An aromatic ring to cover, backbone groups to pair with and charged side chains nearby: this site asks a binder to combine nonpolar packing with well-placed hydrogen bonds. The target is a VOC domain-containing protein from unclassified Gammaproteobacteria, and the binder is a nanobody.

Target sequence: MKITHATYLVSDELTARRFLSKVFGFVVIEEGLTVDGKKFLALGAPGGAGVQVQVIETKAQADLSERKRAEGIVDFIVEVTDVYACCKKVVDFGLFVRREPVKAPYGITAIFEDPFGNLWDLVQRSTPERNN

Starting nanobody: EVQLVESGGGLVQPGGSLRLSCAASGSISDGTNSAWYRQAPGKGRELVAGIRNDGGPLYADSVKGRFTISRDNAKNTLYLQMNSLRPEDTAVYYCAFQFRDSDSDHPNIYWGQGTLVTVSS

This is the structural model for those sequences.
């Protein structure tokens, strides 16, 4: 068994599609209708895991996102090949990098806030003894 | 051609207040996100507070409830009211304005030179 999708709470589906595509290059990997007739939409890497875009419907759901951010809890950790290049895409999309790239023992990491207030942790992993 | 002039930094005792200002010269209406960042010695530059083009402020968790960001669009001036200051707030504070539609030869982000805030008893 494996986790295939994680829930991604957003206020607007079109903005979510543009953000995921422009910043991460994600594509639609699954879509359709739920048993309740609601739209089901997932974006991710081709053939890979992704996020299920779920539009916020209640104030409690909106408050949940705010409380996670207030506690510094990231929604997703994404491994990228170049954290600096990804941060430039974040800024070009009109978003804020919350913590500029810094070196850590496991690589280079940065945190940004997406259009909906969710926090994303970008990680460019290093390997021990790796030198080009 | 955009210049950012920061002011309001200085030495203050713990529990004190300061108000930082960042006046922007030139045309700033395009790509209008603005923010205060800070950098303590030996640390990376991190967001303190920001104002998105579409309105709402956001704050770093460490300053929420103590700092207030605001922007006067008529004056193209960004403010940071800092209350209940703590020694860990000591840093160089930078204002930033982010633009989406600059020409190919212009940066997407303009930074100020920084203003030092020292919180010490």
């Amino acid at each position: 068994m494996k986790i295939t999708h994680a829930t991604y709470l957003v206020s607007d589906e079109l903005t979510a599609r543009r953000f995921l595509s422009k910043v991460f290059g994600f594509v639609v990997i699954e879509e359709g209708l739920t048993v309740d007739g609601k739209k089901f939409l997932a974006l991710g890497a081709p053939g890979g895991a992704g996020v299920q875009v779920q539009v916020i419907e209640t104030k409690a759901q909106a408050d949940l996102s705010e409380r996670k951010r207030a506690e510094g809890i990231v929604d997703f950790i994404v491994e990228v090949t170049d954290v600096y290049a990804c941060c430039k895409k974040v800024v070009d999309f009109g978003l804020f990098v919350r913590r500029e790239p810094v070196k850590a023992p496991y690589g280079i990491t940065a945190i940004f806030e997406d259009p909906f207030g969710n926090l994303w942790d970008l990680v460019q992993r290093s390997t021990p003894e790796r030198n080009n | 051609e955009v210049q950012l002039v920061e002011s309001g930094g200085g030495l203050v005792q713990p529990g004190g207040s300061l108000r930082l200002s960042c006046a922007a010269s030139g045309s700033i209406s395009d790509g209008t996100n603005s923010a205060w960042y800070r950098q303590a010695p030996g640390k990376g530059r991190e967001l303190v507070a920001g104002i998105r083009n579409d309105g709402g402020p956001l704050y770093a968790d460490s300053v929420k409830g103590r700092f207030t960001i605001s922007r006067d669009n008529a004056k193209n001036t960004l403010y940071l009211q800092m209350n209940s200051l703590r020694p860990e707030d000591t840093a160089v504070y930078y204002c930033a304005f982010q633009f989406r539609d600059s020409d190919s030869d212009h940066p997407n982000i303009y930074w100020g030179q920084g203003t030092l805030v020292t919180v010490s008893s």

Every structure and verdict here comes from a computed prediction of the interface, not from measurement. Residues are numbered sequentially along each chain, without an antibody scheme.

In the starting model, the binder's Asn33, Ala35, Leu47, Arg52, Leu58 and Gln98 surround target Phe96. Framework residues Tyr37, Leu47 and Arg45 hydrogen-bond to the target backbone at Val97, Arg98 and Glu100, while the binder's CDR3 loop meets target Val91 and Asp92. Each trial is compared with the baseline, the best design so far.

## Trial 1: N33Y and R52N

Together, N33Y in CDR1 and R52N in CDR2 give a large predicted loss. Both original residues lie against target Phe96, and Asn33 also hydrogen-bonds to the backbone of target Gly94. The variant cannot be placed reliably, so its contacts are unknown. Either mutation could disturb the enclosure of the ring.

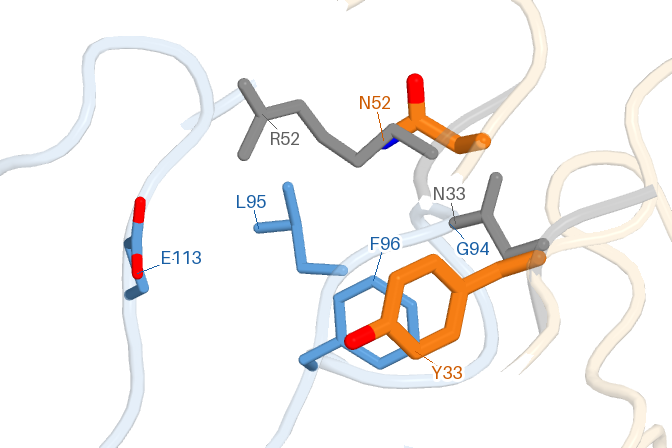
N33Y and R52N are overlaid on the baseline pose, with old side chains gray, new ones orange, and target Gly94, Leu95, Phe96 and Glu113 blue. Here and below, any dashes link polar atoms that lie close in one sampled model; the discussion ignores those that don't recur across predictions.

## Trial 2: G50F

G50F, in CDR2, ranks far lower than the baseline. Binder Gly50 only grazes target Phe96, and phenylalanine here yields no dependable pose. Pairing two aromatic rings can be favorable, but the glycine probably leaves room that the target's ring needs.

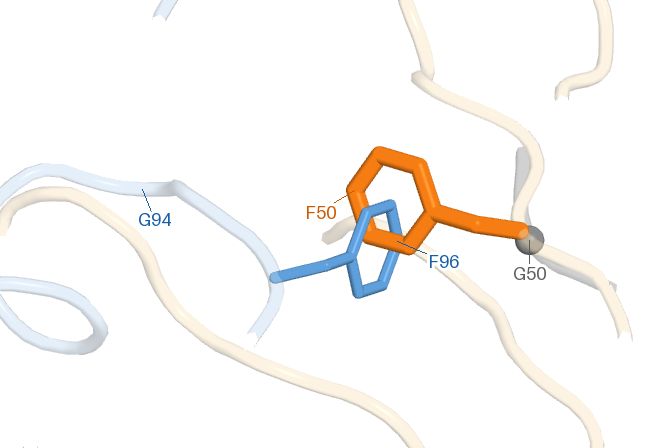
G50F is laid onto the baseline pose beside target Gly94 and Phe96.

## Trial 3: L58I and I109V

The modelled interface deteriorates with L58I in CDR2 and I109V in CDR3. Binder Leu58 rests on target Phe96, and Ile109 on target Val91. Moving a branch in one side chain and removing a methyl group from the other may loosen that packing, but the new pose is uncertain and the effects cannot be separated.

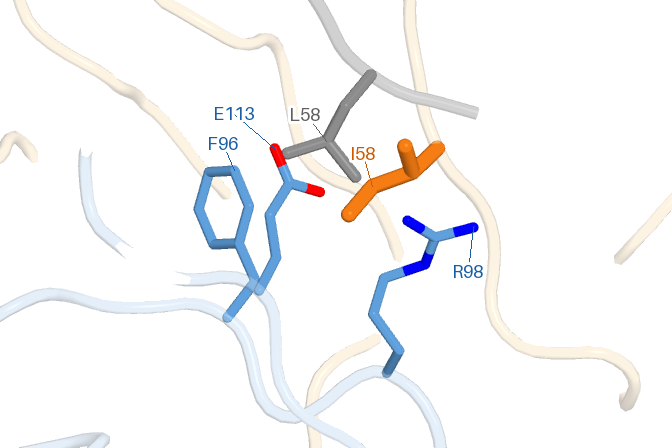
L58I is shown with target Phe96, Arg98 and Glu113.

## Trial 4: G50R

G50R is predicted to be severely damaging. The glycine's faint contact with target Phe96 gives way to a complex with no settled arrangement. Flexible, charged arginine fares poorly just as phenylalanine does, which points to bulk as the shared problem.

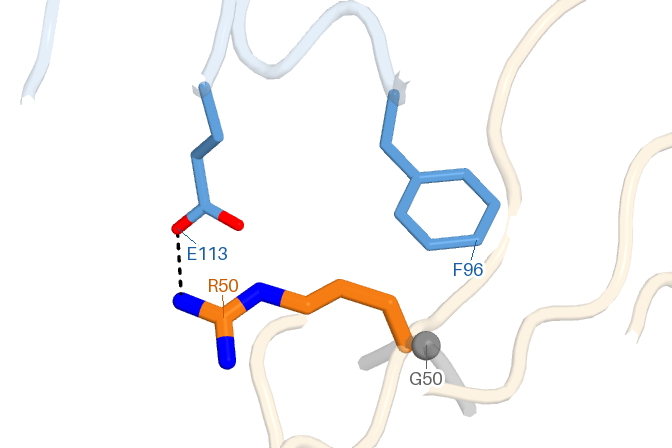
G50R appears with target Phe96 and Glu113.

## Trial 5: S34N and N108D

Combining S34N in CDR1 with N108D in CDR3 is expected to reduce affinity. Binder Ser34 hardly reaches target Phe96, whereas Asn108 hydrogen-bonds to target Asp92. Aspartate would remove a side-chain donor and bring two negative charges together. That is a plausible cause, though the variant has no reliable pose and S34N may contribute.

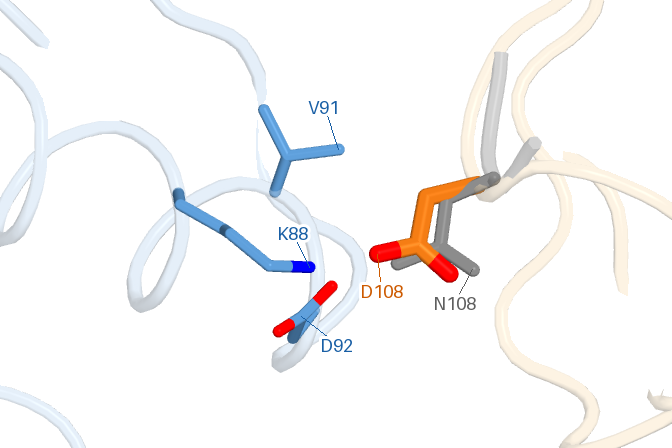
N108D is superimposed on the baseline pose near target Lys88, Val91 and Asp92.

## Trial 6: N33T and Y59W

The variant carrying N33T and the CDR2 mutation Y59W ranks lower. Binder Asn33 touches target Phe96 and bonds to the Gly94 backbone, while Tyr59 has no consistent target contact. Threonine might fall short of that hydrogen bond, but the model is too uncertain to show this or to apportion the loss.

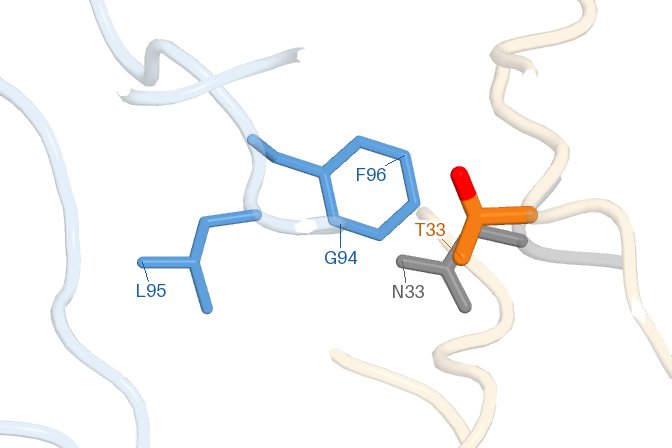
N33T is drawn with target Gly94, Leu95 and Phe96.

## Trial 7: Y59W

On its own, Y59W is a predicted loss, so the previous result need not be due to N33T. Binder Tyr59 has no regular partner on the target, and the tryptophan variant lacks a trustworthy pose. Contacts do not explain the outcome, although the larger ring might disturb the nanobody's own packing.

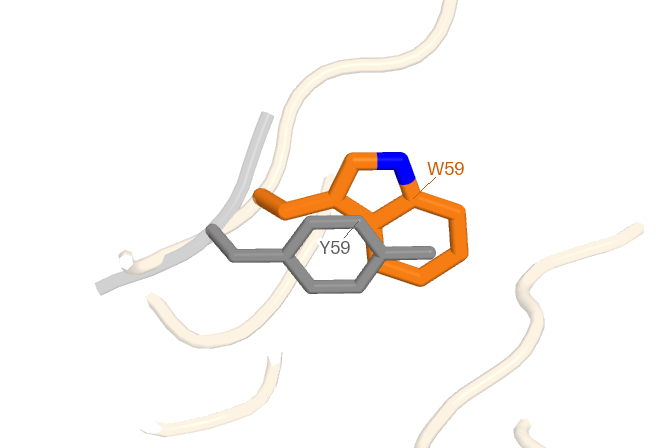
Y59W is shown with no target residue close enough to draw.

## Trial 8: S34D and Y59F

Pairing S34D with Y59F is predicted to be damaging. Binder Ser34 merely brushes target Phe96, Tyr59 makes no lasting contact, and the variant's placement is unresolved. The added charge or either lost hydroxyl could matter within the binder, but the interface offers no clear explanation.

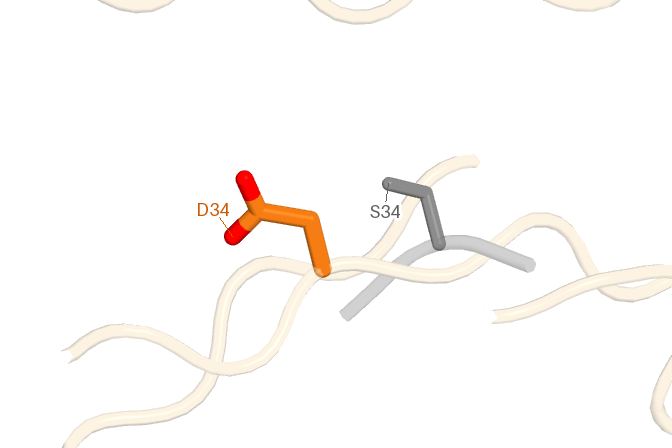
S34D is seen in close-up, without any target residue in drawing range.

## Trial 9: S34P

With S34P alone, the modelled interface deteriorates. The serine's contact with target Phe96 is marginal, and no convincing pose emerges for proline. Because proline removes a backbone NH and restricts the chain, it may displace binder Asn33 and Ala35, which both lie against the ring.

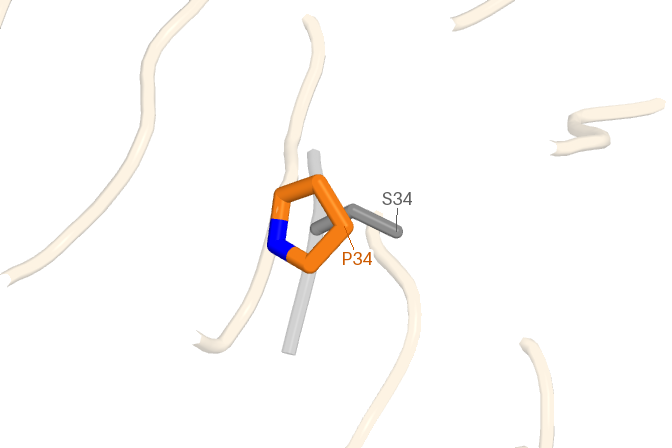
S34P is shown with no target residue near enough to include.

## Trial 10: G50L

G50L is expected to reduce affinity sharply, and the starting design remains the baseline. Where glycine just reaches target Phe96, leucine leaves the complex poorly defined. Aliphatic, aromatic and charged replacements all rank far lower, strengthening the inference that space is the constraint.

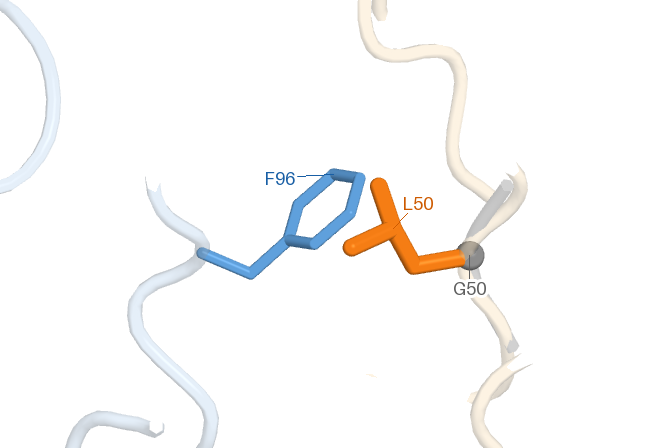
G50L is overlaid on the baseline pose next to target Phe96.

## Trial 11: L58V and P107N

L58V in CDR2 with P107N in CDR3 brings a predicted gain, and both enter the baseline. Binder Val58 keeps the packing that leucine makes against target Phe96. Pro107 has no stable contact, but Asn107 lies against target Val91 and Asp92, hydrogen-bonds to the Val91 backbone and uses its own backbone to bond to Asp92. Binder His106 also gains a hydrogen bond to Asp92. These new bonds are an attractive explanation, although neither mutation is tested alone.

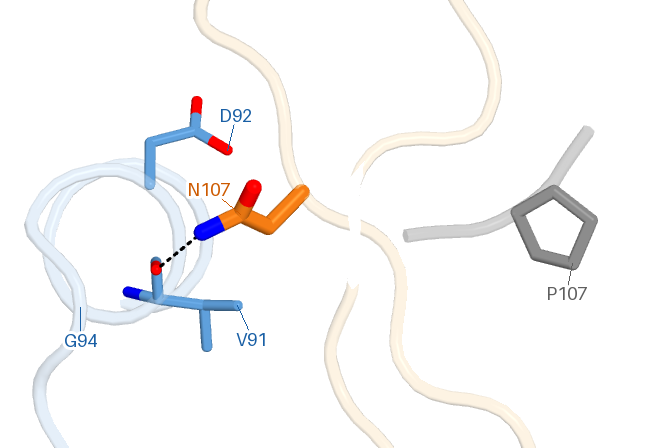
P107N is shown with target Val91, Asp92 and Gly94, the old binder laid onto the new pose.

## Trial 12: N33A and N107P

N33A with the reversion N107P is predicted to be tolerated, ranking about level with the baseline, and neither is carried forward. Binder Ala33 still touches target Phe96 but loses the bond to Gly94. Pro107 gives up the asparagine's contacts, and the His106 bond to target Asp92 disappears, as does a salt bridge from binder Arg45 to target Glu100.

The contacts do not explain why so much is lost at no apparent cost. Val58 may account for more of the previous gain than its packing suggests, or Ala33 may offset the reversion.

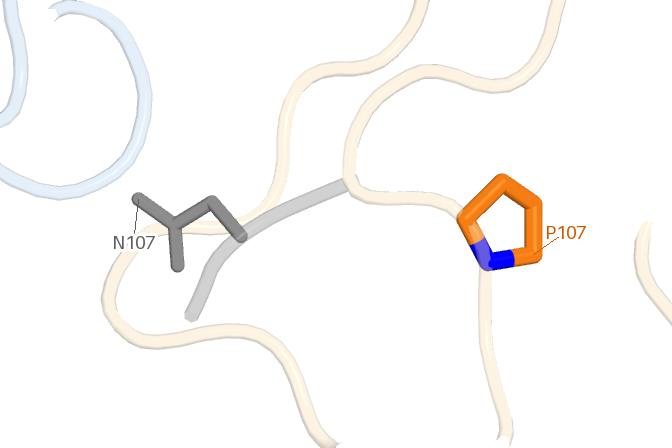
N107P is shown with the old binder laid onto the new pose and no target residue close enough to draw.

## Trial 13: H106Y

H106Y, in CDR3, causes a large predicted loss. Binder His106 lies against target Asp92 and hydrogen-bonds to it, whereas the tyrosine variant cannot be positioned with confidence. Tyrosine can also donate a hydrogen bond, but its longer side chain may not fit here.

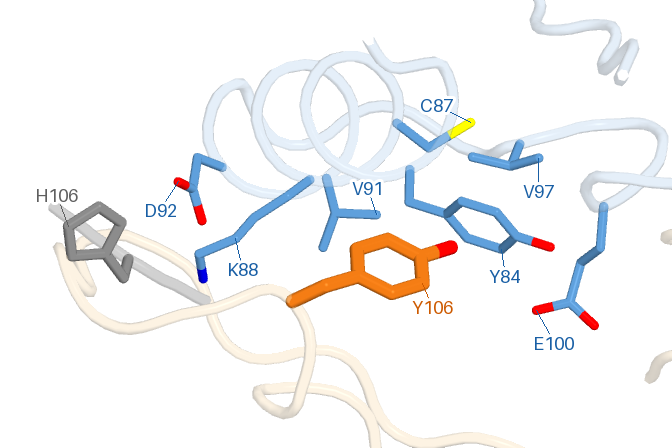
H106Y is laid onto the baseline pose among target residues including Lys88, Val91 and Asp92.

## Trial 14: G50Y

The modelled interface deteriorates badly with G50Y. Binder Gly50 lies close to target Phe96, and the variant again has no credible pose. Neither a hydroxyl on the ring nor the updated baseline appears to relieve the suspected crowding.

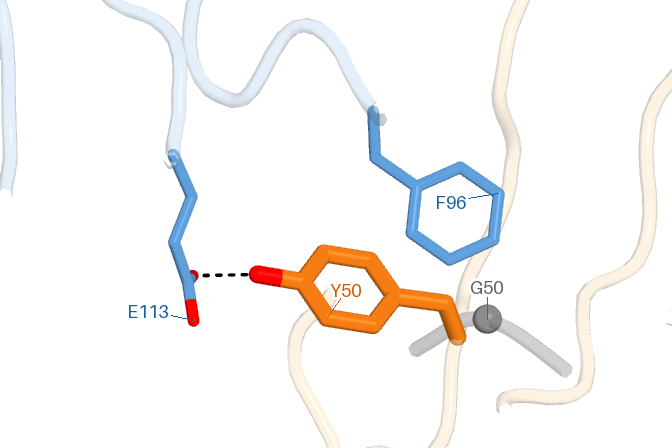
G50Y is drawn beside target Phe96 and Glu113.

## Trial 15: A35P

A35P, in CDR1, ranks far lower. Binder Ala35 sits directly against target Phe96, and the proline's contacts cannot be established. Its ring adds bulk and removes a backbone donor, either of which could distort this wall of the pocket.

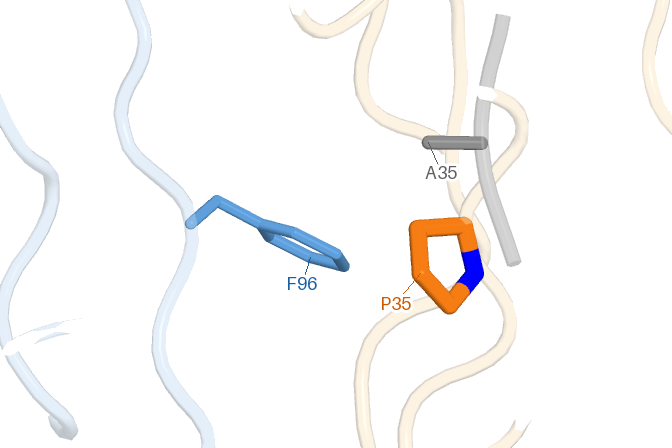
A35P appears with target Phe96.

## Trial 16: H106T

H106T is predicted to be advantageous and joins the baseline. Binder Thr106 still rests against target Asp92 but lacks the histidine's hydrogen bond, while binder Arg100 gains one to the Asp92 backbone. Taken with the tyrosine result, this suggests that a compact side chain lets CDR3 settle better, and that fit matters more here than a direct hydrogen bond.

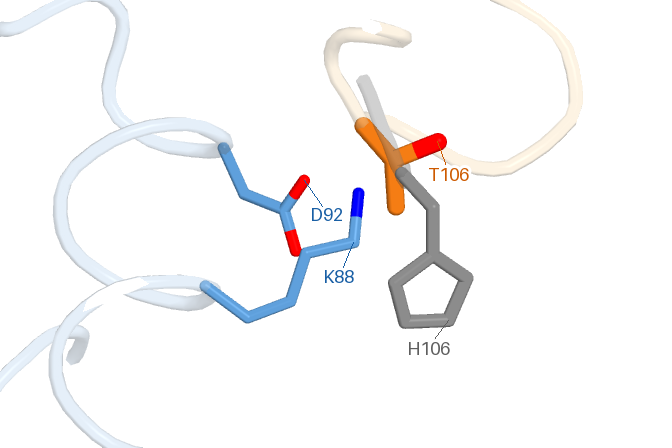
H106T is shown with target Lys88 and Asp92.

## Trial 17: F99I

F99I, in CDR3, is expected to enhance affinity and is kept. Neither phenylalanine nor isoleucine touches the target consistently, so direct contacts do not explain the gain. The smaller, branched residue may help shape the loop beside binder Gln98, which does meet the target.

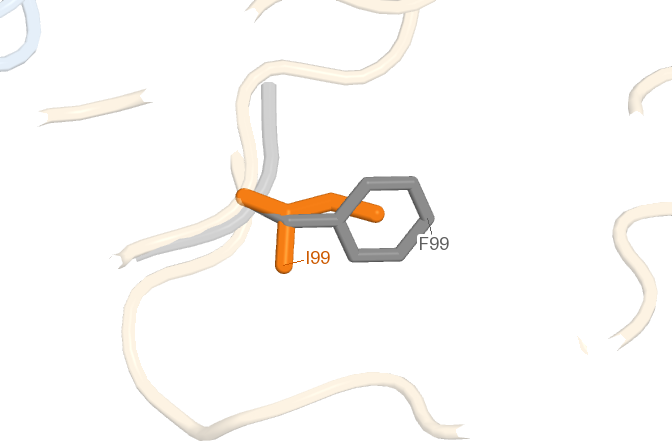
F99I is seen in close-up, with no target residue within drawing distance.

## The resulting design

The best design carries L58V, F99I, H106T and P107N. It ranks far higher than the start, and its interface is predicted with confidence.

Final nanobody: EVQLVESGGGLVQPGGSLRLSCAASGSISDGTNSAWYRQAPGKGRELVAGIRNDGGPVYADSVKGRFTISRDNAKNTLYLQMNSLRPEDTAVYYCAFQIRDSDSDTNNIYWGQGTLVTVSS

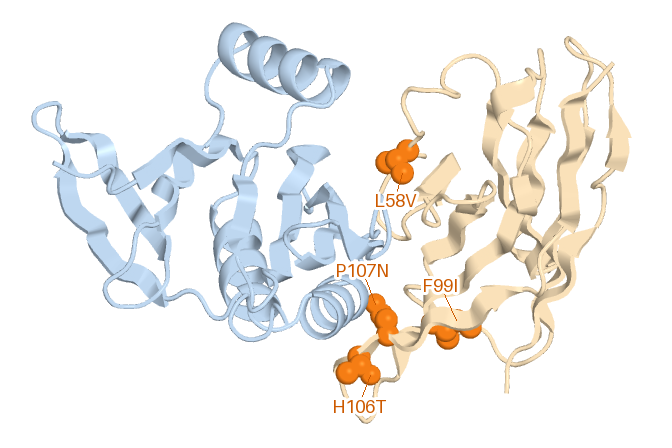
The whole final complex shows the target in pale blue, the binder in pale orange and the side chains that differ from the start as orange spheres.

## What this target asks of a binder

The predictions favor a pocket around target Phe96, lined by binder Asn33, Ala35, Leu47, Arg52, Val58 and Gln98. They prefer glycine at position 50 to every replacement tried, although small residues remain untested. Alanine suits position 35, and a compact hydrophobic residue fits at 58. Binder Tyr37, Arg45 and Leu47 hold the target backbone from Val97 to Glu100, with Arg45 adding a salt bridge to Glu100 and Trp111 packing against it. None of these framework residues is varied, so their role rests on the modelled contacts alone.

Against the target helix bearing Lys88, Val91 and Asp92, the favored design has a small threonine at binder position 106 and a hydrogen-bonding asparagine at 107, whose individual benefit is unresolved. Isoleucine is preferred to phenylalanine at 99, apparently for indirect reasons.

The predictions argue against bulk at binder position 50, proline at 34 or 35, tryptophan at 59 and tyrosine at 106. More tentatively, they discourage a negative charge at 108, facing target Asp92.